The target is glutaredoxin, a small protein of the thioredoxin fold. Its binding site combines exposed aromatic side chains with loops, a short stretch of strand and charged residues on the neighbouring helices.

Target sequence: MSEIRKEVSENPVVLYMKGTPDQPMCGFSARASAILGSYGVPVYAVNILADPEKRQAIKEFSDWPTIPQVYVNGEFVGGSDILTQMYETGDLEELLKTVFAN

The starting binder is a helical miniprotein of 94 residues: SYRRRLRRLQEEAIVLEAFQMAVSGLAEGDEDAEEVERLALEAVAAGGVSPEVAEAAAALESEDYRRKYRPLYLERRAKFTEVFTEVQRLKRLQ

Backbone model:
Amino acid sequence: MSEIRKEVSENPVVLYMKGTPDQPMCGFSARASAILGSYGVPVYAVNILADPEKRQAIKEFSDWPTIPQVYVNGEFVGGSDILTQMYETGDLEELLKTVFAN
Amino acid sequence: SYRRRLRRLQEEAIVLEAFQMAVSGLAEGDEDAEEVERLALEAVAAGGVSPEVAEAAAALESEDYRRKYRPLYLERRAKFTEVFTEVQRLKRLQ
Repeated sequence: MSEIRKEVSENPVVLYMKGTPDQPMCGFSARASAILGSYGVPVYAVNILADPEKRQAIKEFSDWPTIPQVYVNGEFVGGSDILTQMYETGDLEELLKTVFAN
Repeated sequence: SYRRRLRRLQEEAIVLEAFQMAVSGLAEGDEDAEEVERLALEAVAAGGVSPEVAEAAAALESEDYRRKYRPLYLERRAKFTEVFTEVQRLKRLQ
């Protein structure tokens, strides 16, 4: 729990995923990673398959049972479907512009 | 009550998530998809979700229902987003 709090507080965008952005291990994680990557912003990606304790801890931290999970400025935004909808509406672009303002 | 409303909405969000994963074509062999399916069926069995949301769970029970309900994906994604956003809002108030 404390490591997760540190990660989401210290990094503007955090993605908890199965695999890595270069080698995603599930379709939902691949879609979330690709969407975030399209904006060219720094993304702190955490491969929960490499850390079974963190895999369980992130689900308890968010009170949400699925991966991927996206955090922006320390707030749980959602998973693959939320990100896809925000991508399609332009809301994600607006959110990320606010986060990285200039 | 506030806690009862949060619990009900969380259960509805779980059912809608399970539906979306089931009809996405991305969930084959995914352990989280299997677990969320079990949680969704338990929530429906407990009677805690609205009839509209309970109907979405029918897609979890057979391929015939999955095919029948797949065309509703975008409508159900919109409903999921509405429910999920309210769940997160209520959690922040705690």

All structures and binding outcomes here are computed, and none has been checked by experiment.

In the starting model, binder helices 1 and 4 meet around target W64, and helix 4 also lies along target D81, I82 and Q85. The loop after helix 1 covers target F28, and the acidic residues that follow face target K18, R55 and K59. Each mutant is built on the current lead, initially this starting design, and its changes are kept only if it ranks higher.

Under E17I, predicted binding is severely impaired. Binder E17, on helix 1, rests against target W64 and T66 and hydrogen-bonds to T66. Isoleucine keeps only the W64 contact, and helix 2 loses its packing against target P65 and T66. That wider loosening probably outweighs any relief from removing a negative charge near target D81.

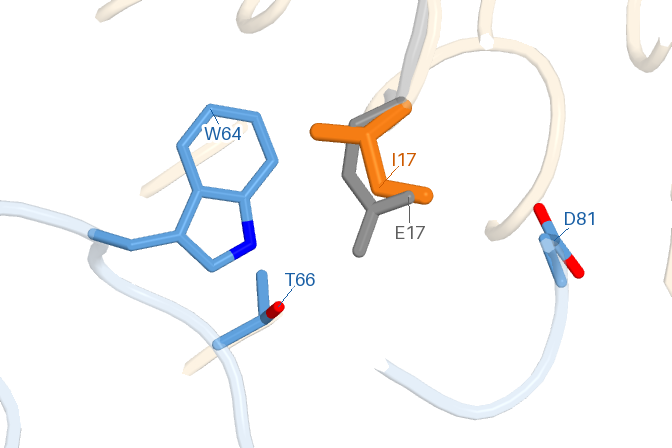
E17I beside target W64, T66 and D81, with the old side chain gray, the new one orange and target residues blue. In every panel, a dashed line is a polar contact in that particular model; some don't hold up in repeat predictions, and the text doesn't count them.

With F84G, the complex is expected to form far less readily. The binder's F84 ring reaches from helix 4 into a patch made by target W64, F76, V77, G78 and I82. Glycine presumably leaves this hydrophobic surface uncovered, and the mutant cannot be placed reliably on the target.

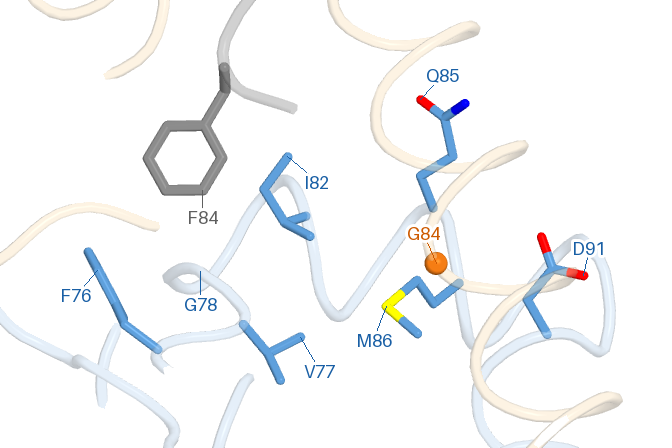
F84G overlaid on the current lead's pose, with target F76, V77, G78 and I82.

Next to the current lead, the Q10F mutant is predicted to bind much worse. On binder helix 1, Q10 hydrogen-bonds to the backbone of target D63 and leans on W64. No dependable pose emerges for the mutant, but phenylalanine cannot make that bond and may be too bulky here.

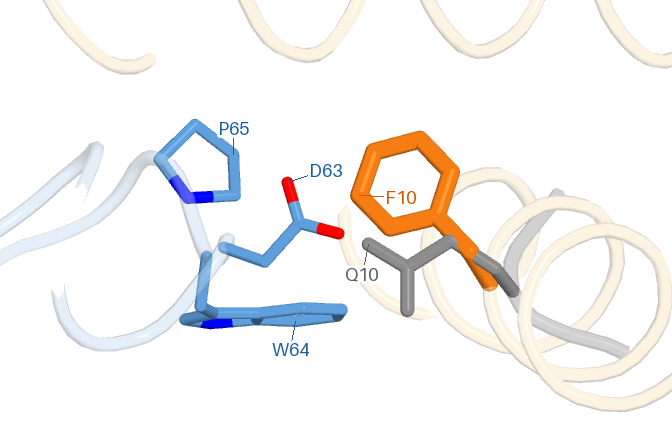
Q10F with target D63, W64 and P65.

Modelled binding falls sharply under L26F, D32H and R92Y together. In the lead, binder L26 covers target G27 and F28, D32 forms salt bridges with target K18, R55 and K59, and R92 only grazes target E75. Losing the aspartate's charge is a plausible cause, though the pose is uncertain and the changes cannot be separated.

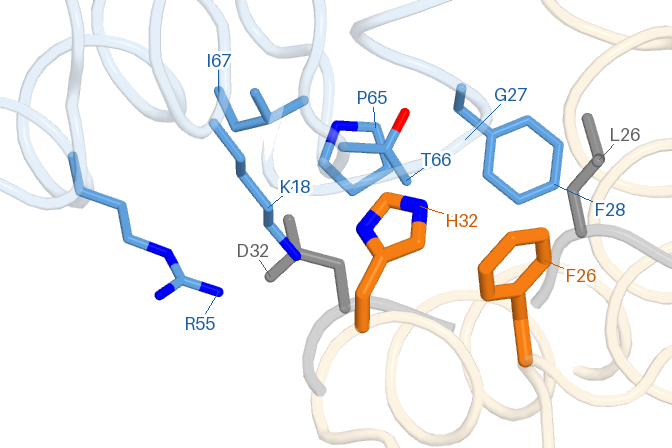
D32H and L26F with target K18, G27, F28, R55 and T66.

After Q88K, the complex is predicted to form less readily. Binder Q88, on helix 4, hardly reaches target F76, whereas lysine hydrogen-bonds to the backbone of F76 and V77. Elsewhere, binder R77 loses its hydrogen bond to target Q85, and binder Q10 shifts its bond from the backbone of target D63 to the side chain. These disturbances may cost more than the new bonds return.

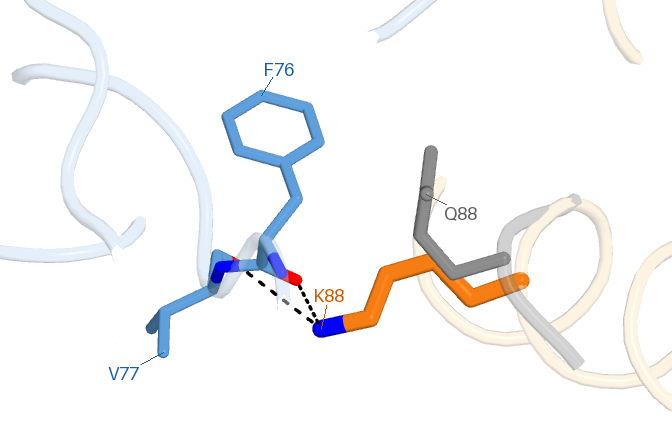
Q88K with target F76 and V77.

Compared with the current lead, the Q20R mutant binds worse in the model. Binder Q20, on helix 1, lies against target D81. Arginine adds a salt bridge there and touches target F28, while binder E35 pairs with target K59. Binder R77 again loses its hydrogen bond to target Q85, but the contacts do not clearly explain the decline.

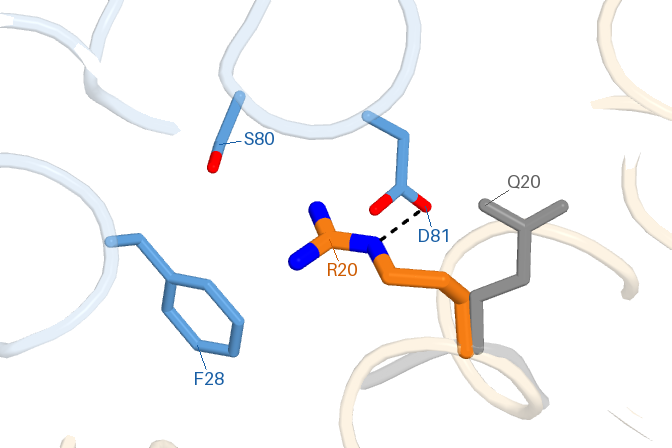
Q20R with target F28, S80 and D81.

Under Q10N, A27S and R77V, computed binding is greatly weakened. The shorter binder N10 no longer bonds to the backbone of target D63, while S27 sits on target F28 as alanine did. Binder V77 still touches target Q85 but gives up arginine's hydrogen bond to it and the salt bridge to E88. The polar losses at positions 10 and 77 are the likelier causes.

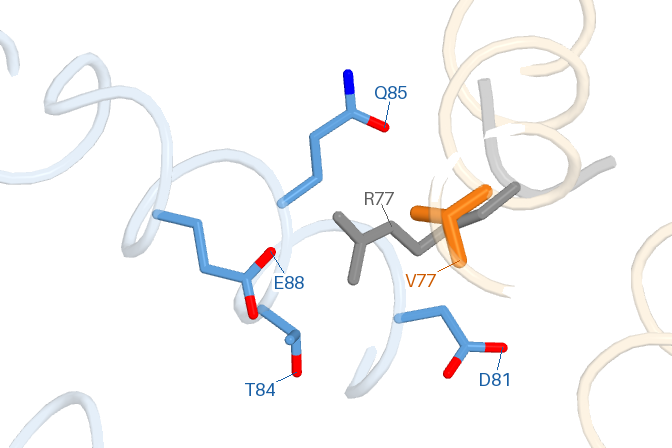
R77V with target D81, T84, Q85 and E88.

With Y65Q, L72Q and A78Q, all on binder helix 4, the complex is expected to form more readily. Positions 65 and 72 make no lasting target contact before or after. Binder A78 only brushes target Q85, whereas glutamine is long enough to hydrogen-bond to it. That bond may explain the gain, though the other changes could contribute. This mutant becomes the current lead, with all three carried forward.

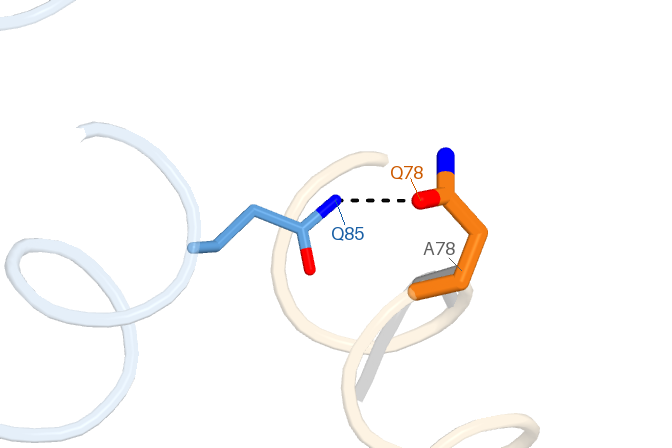
A78Q with target Q85.

Next to this new lead, the Y73F mutant is predicted to bind about equally well. Removing the hydroxyl from binder Y73 removes its hydrogen bond to target D81, while binder Q10 picks up contact with target W64. The bond seems to add little, perhaps because water can replace it. The lead keeps tyrosine.

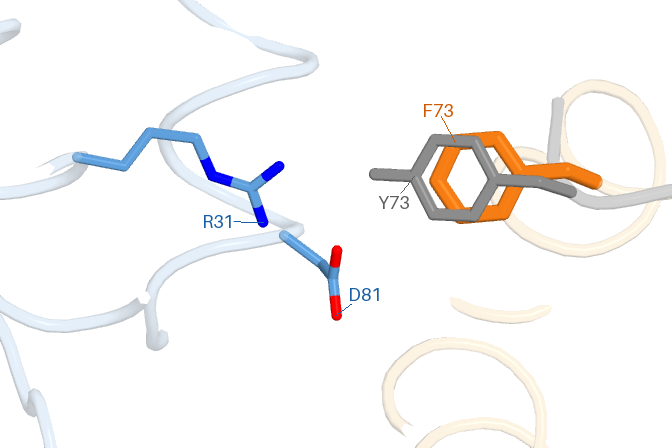
Y73F with target R31 and D81.

Predicted binding is essentially preserved under L39F. On binder helix 2, leucine rests on target P65, which phenylalanine only skims. Binder D32 loses contact with target T66, and binder Q10 gains it with W64. This position appears tolerant, but the change is not kept.

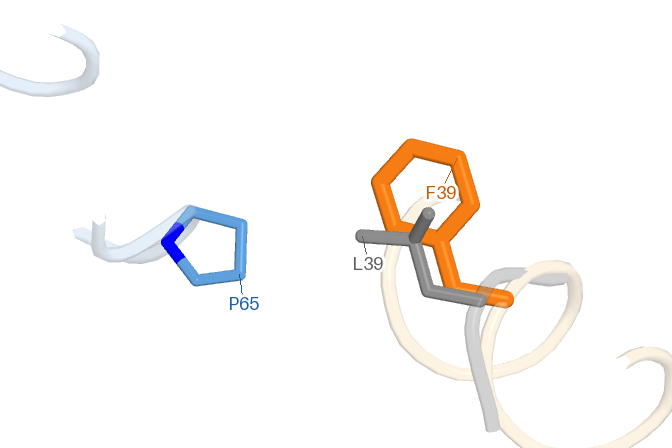
L39F with target P65.

With D32N, the modelled complex forms far less readily. Asparagine is about the size of aspartate but neutral, and the salt bridges from binder helix 2 to target K18, R55 and K59 all disappear. Binder E17 also loses its hydrogen bond to target T66. So large an effect from so small a change suggests that this basic cluster needs a negative partner.

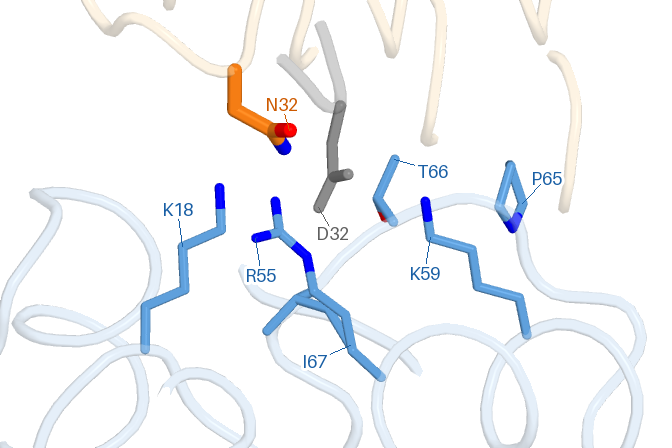
D32N with target K18, R55, K59 and T66.

Against the current lead, the mutant with Q10N, D32V and Q78T is expected to bind far worse. It shortens the binder side chains that hydrogen-bond to target D63 and Q85, and removes the charge facing the basic cluster. Its placement is unreliable, but D32N suggests that the lost charge could be enough.

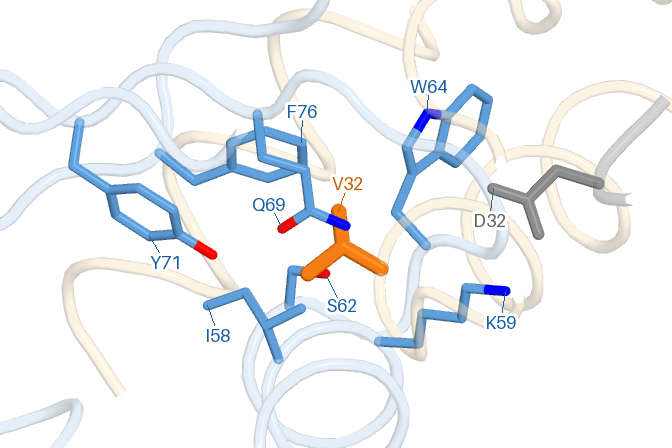
D32V overlaid on the current lead's pose, with target I58, K59, S62 and W64.

Under Q20N, S24L and F84Y, predicted binding is heavily impaired. Binder N20 gains a hydrogen bond to target D81, but L24 lacks serine's close fit against target F28, and Y84 loses contact with target G78. Binder E17 also comes away from target T66. The larger side chains at 24 and 84 may fit poorly, though neither change is tested alone.

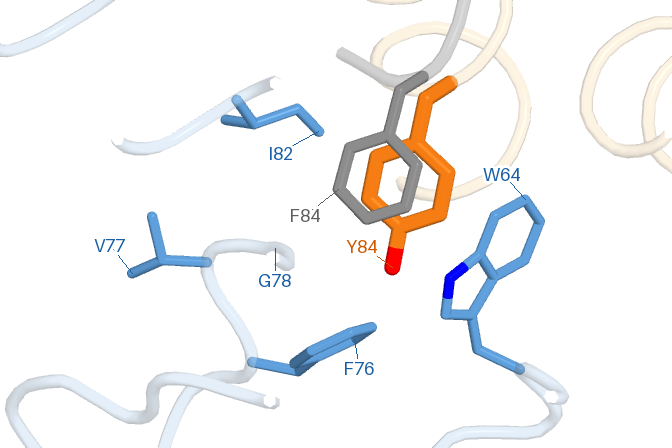
F84Y with target W64, F76, G78 and I82.

After Q20R, R77K and K91R, the complex is predicted to form much less readily. Binder R20 and R91 form salt bridges with target D81 and D63 respectively, and K77 keeps the one to E88. However, K77 lets go of target D81 and Q85, binder Y73 and F80 lose D81, and binder Q78 loses Q85. The added charge pairs apparently cannot offset a loosened helix 4.

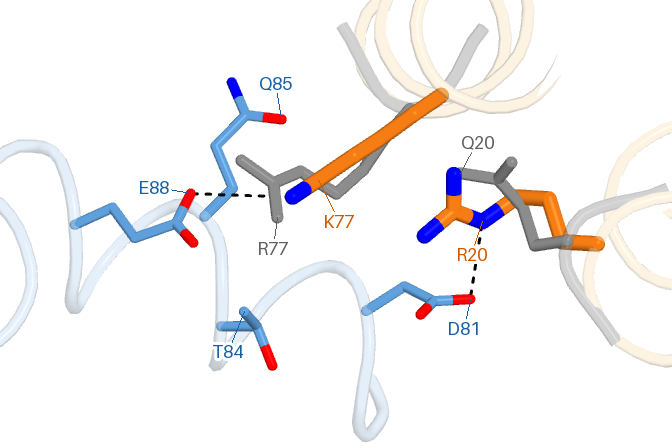
R77K and Q20R with target D81, T84, Q85 and E88.

Relative to the current lead, the E31Q mutant binds far worse in the prediction and has no trustworthy pose. Binder E31, on helix 2, makes only glancing contact with target R55 in this lead, although the two form a salt bridge in the starting design. That contact hardly explains the size of the loss, so longer-range attraction to the basic cluster may matter.

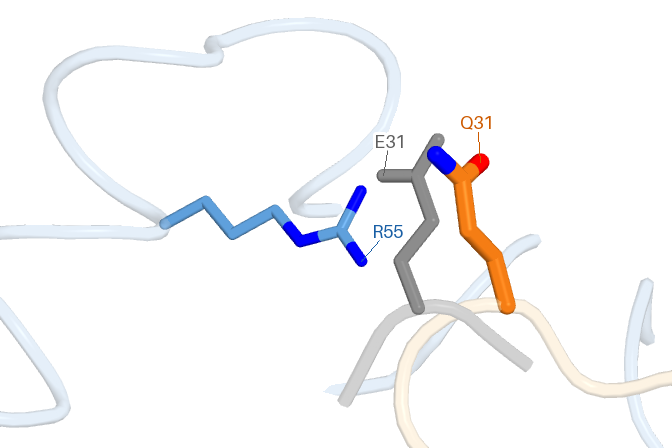
E31Q with target R55.

Computed binding drops steeply under L26F, D30T and V36Q. In the lead, binder L26 lies over target G27 and F28, D30 pairs with target K18, and V36 sits against target P65 and T66. With no reliable model of this complex, the added bulk, the lost charge and the new polar group all remain possible causes.

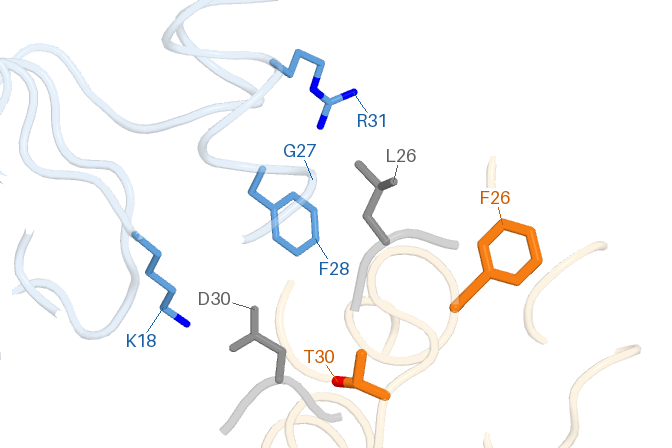
L26F and D30T overlaid on the current lead's pose, with target K18, G27, F28 and R31.

With Q20L, the complex is expected to form more readily. Leucine lies against target D81 just as glutamine did, while binder Q10 gains packing on target W64 and binder E17 loses it on T66. These shifts do not obviously explain the gain. Leucine favors helices and may suit a partly buried position better than glutamine or arginine. The change is kept, and this mutant becomes the current lead.

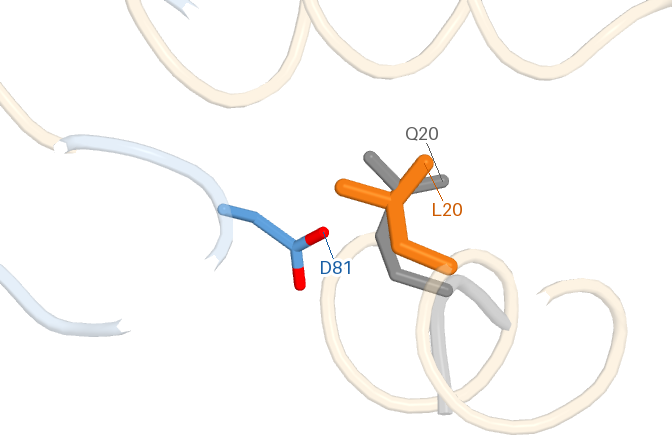
Q20L with target D81.

Next to that lead, the mutant with D32T, F80W and F84W is predicted to bind much worse, and its pose is unresolved. Binder T32 lacks the charge that pairs with the basic cluster. The tryptophans may also crowd target W64 and I82, which both binder phenylalanines touch, but the charge loss obscures their effect.

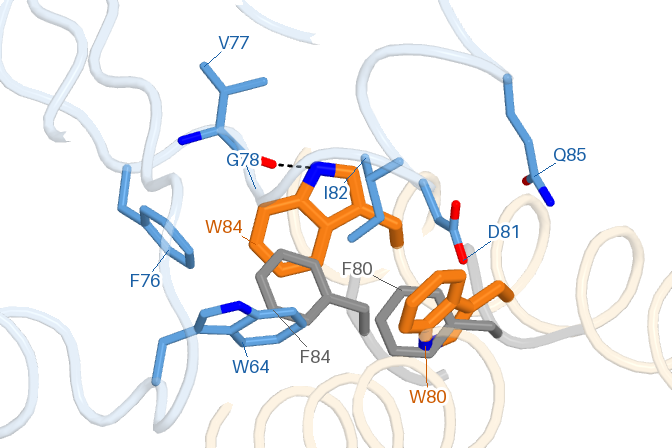
F84W and F80W with target W64, F76, G78, D81 and I82.

Under A27G, modelled binding is about the same. Without its methyl group, this binder loop residue scarcely meets target F28, and binder S24 loses contact with that ring too. Binder Y73 gains a hydrogen bond to target R31, which may compensate. The lead keeps alanine.

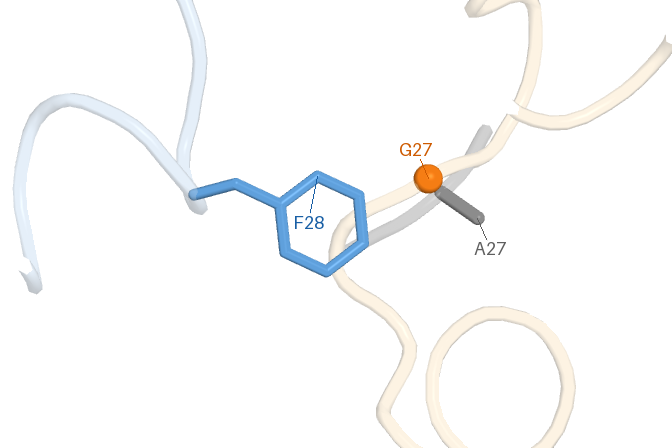
A27G with target F28.

The best design overall carries Q20L, Y65Q, L72Q and A78Q. Its interface is modelled with confidence, and it is predicted to bind far better than the starting design.

Final sequence: SYRRRLRRLQEEAIVLEAFLMAVSGLAEGDEDAEEVERLALEAVAAGGVSPEVAEAAAALESEDQRRKYRPQYLERRQKFTEVFTEVQRLKRLQ

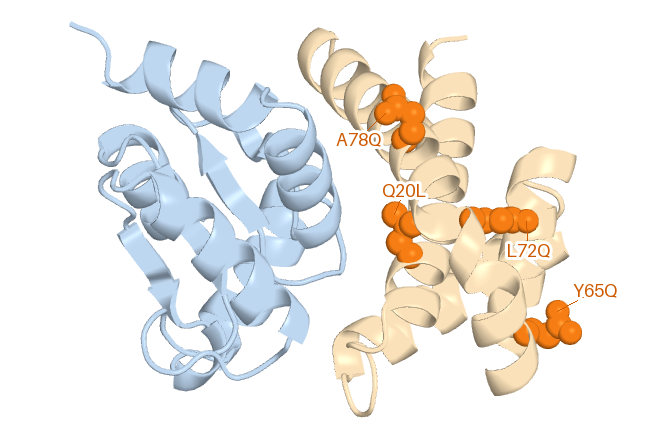
The final complex, with the target pale blue, the binder pale orange and side chains that differ from the start as orange spheres.

For this target, the predictions favor a hydrophobic centre flanked by well-matched polar groups. Binder F80 and F84 cover target W64 and I82, with A13 and I14 also against W64, while M21, S24, L26 and A27 surround target F28. Acidic binder residues at 30 to 32 face target K18, R55 and K59, and single changes support keeping the charge at both 31 and 32. Glutamine is favored at 10, where it reaches the backbone of target D63. Glutamate is preferred to isoleucine at 17, even though its contacts with target T66 are absent from the final model. Leucine does best of the residues tried at 20. Long polar side chains at 77 and 78 appear to suit target Q85 and E88, although that evidence comes from combined changes.

The predictions argue against neutralizing the acidic patch, stripping the ring from 84, placing an aromatic ring at 10, or introducing arginine at 20 or lysine at 88. Conservative changes at 27, 39 and 73 are tolerated. An extra salt bridge or hydrogen bond is no guarantee of better predicted binding, particularly when helix 4 loses bonds to target Q85 in the same mutant.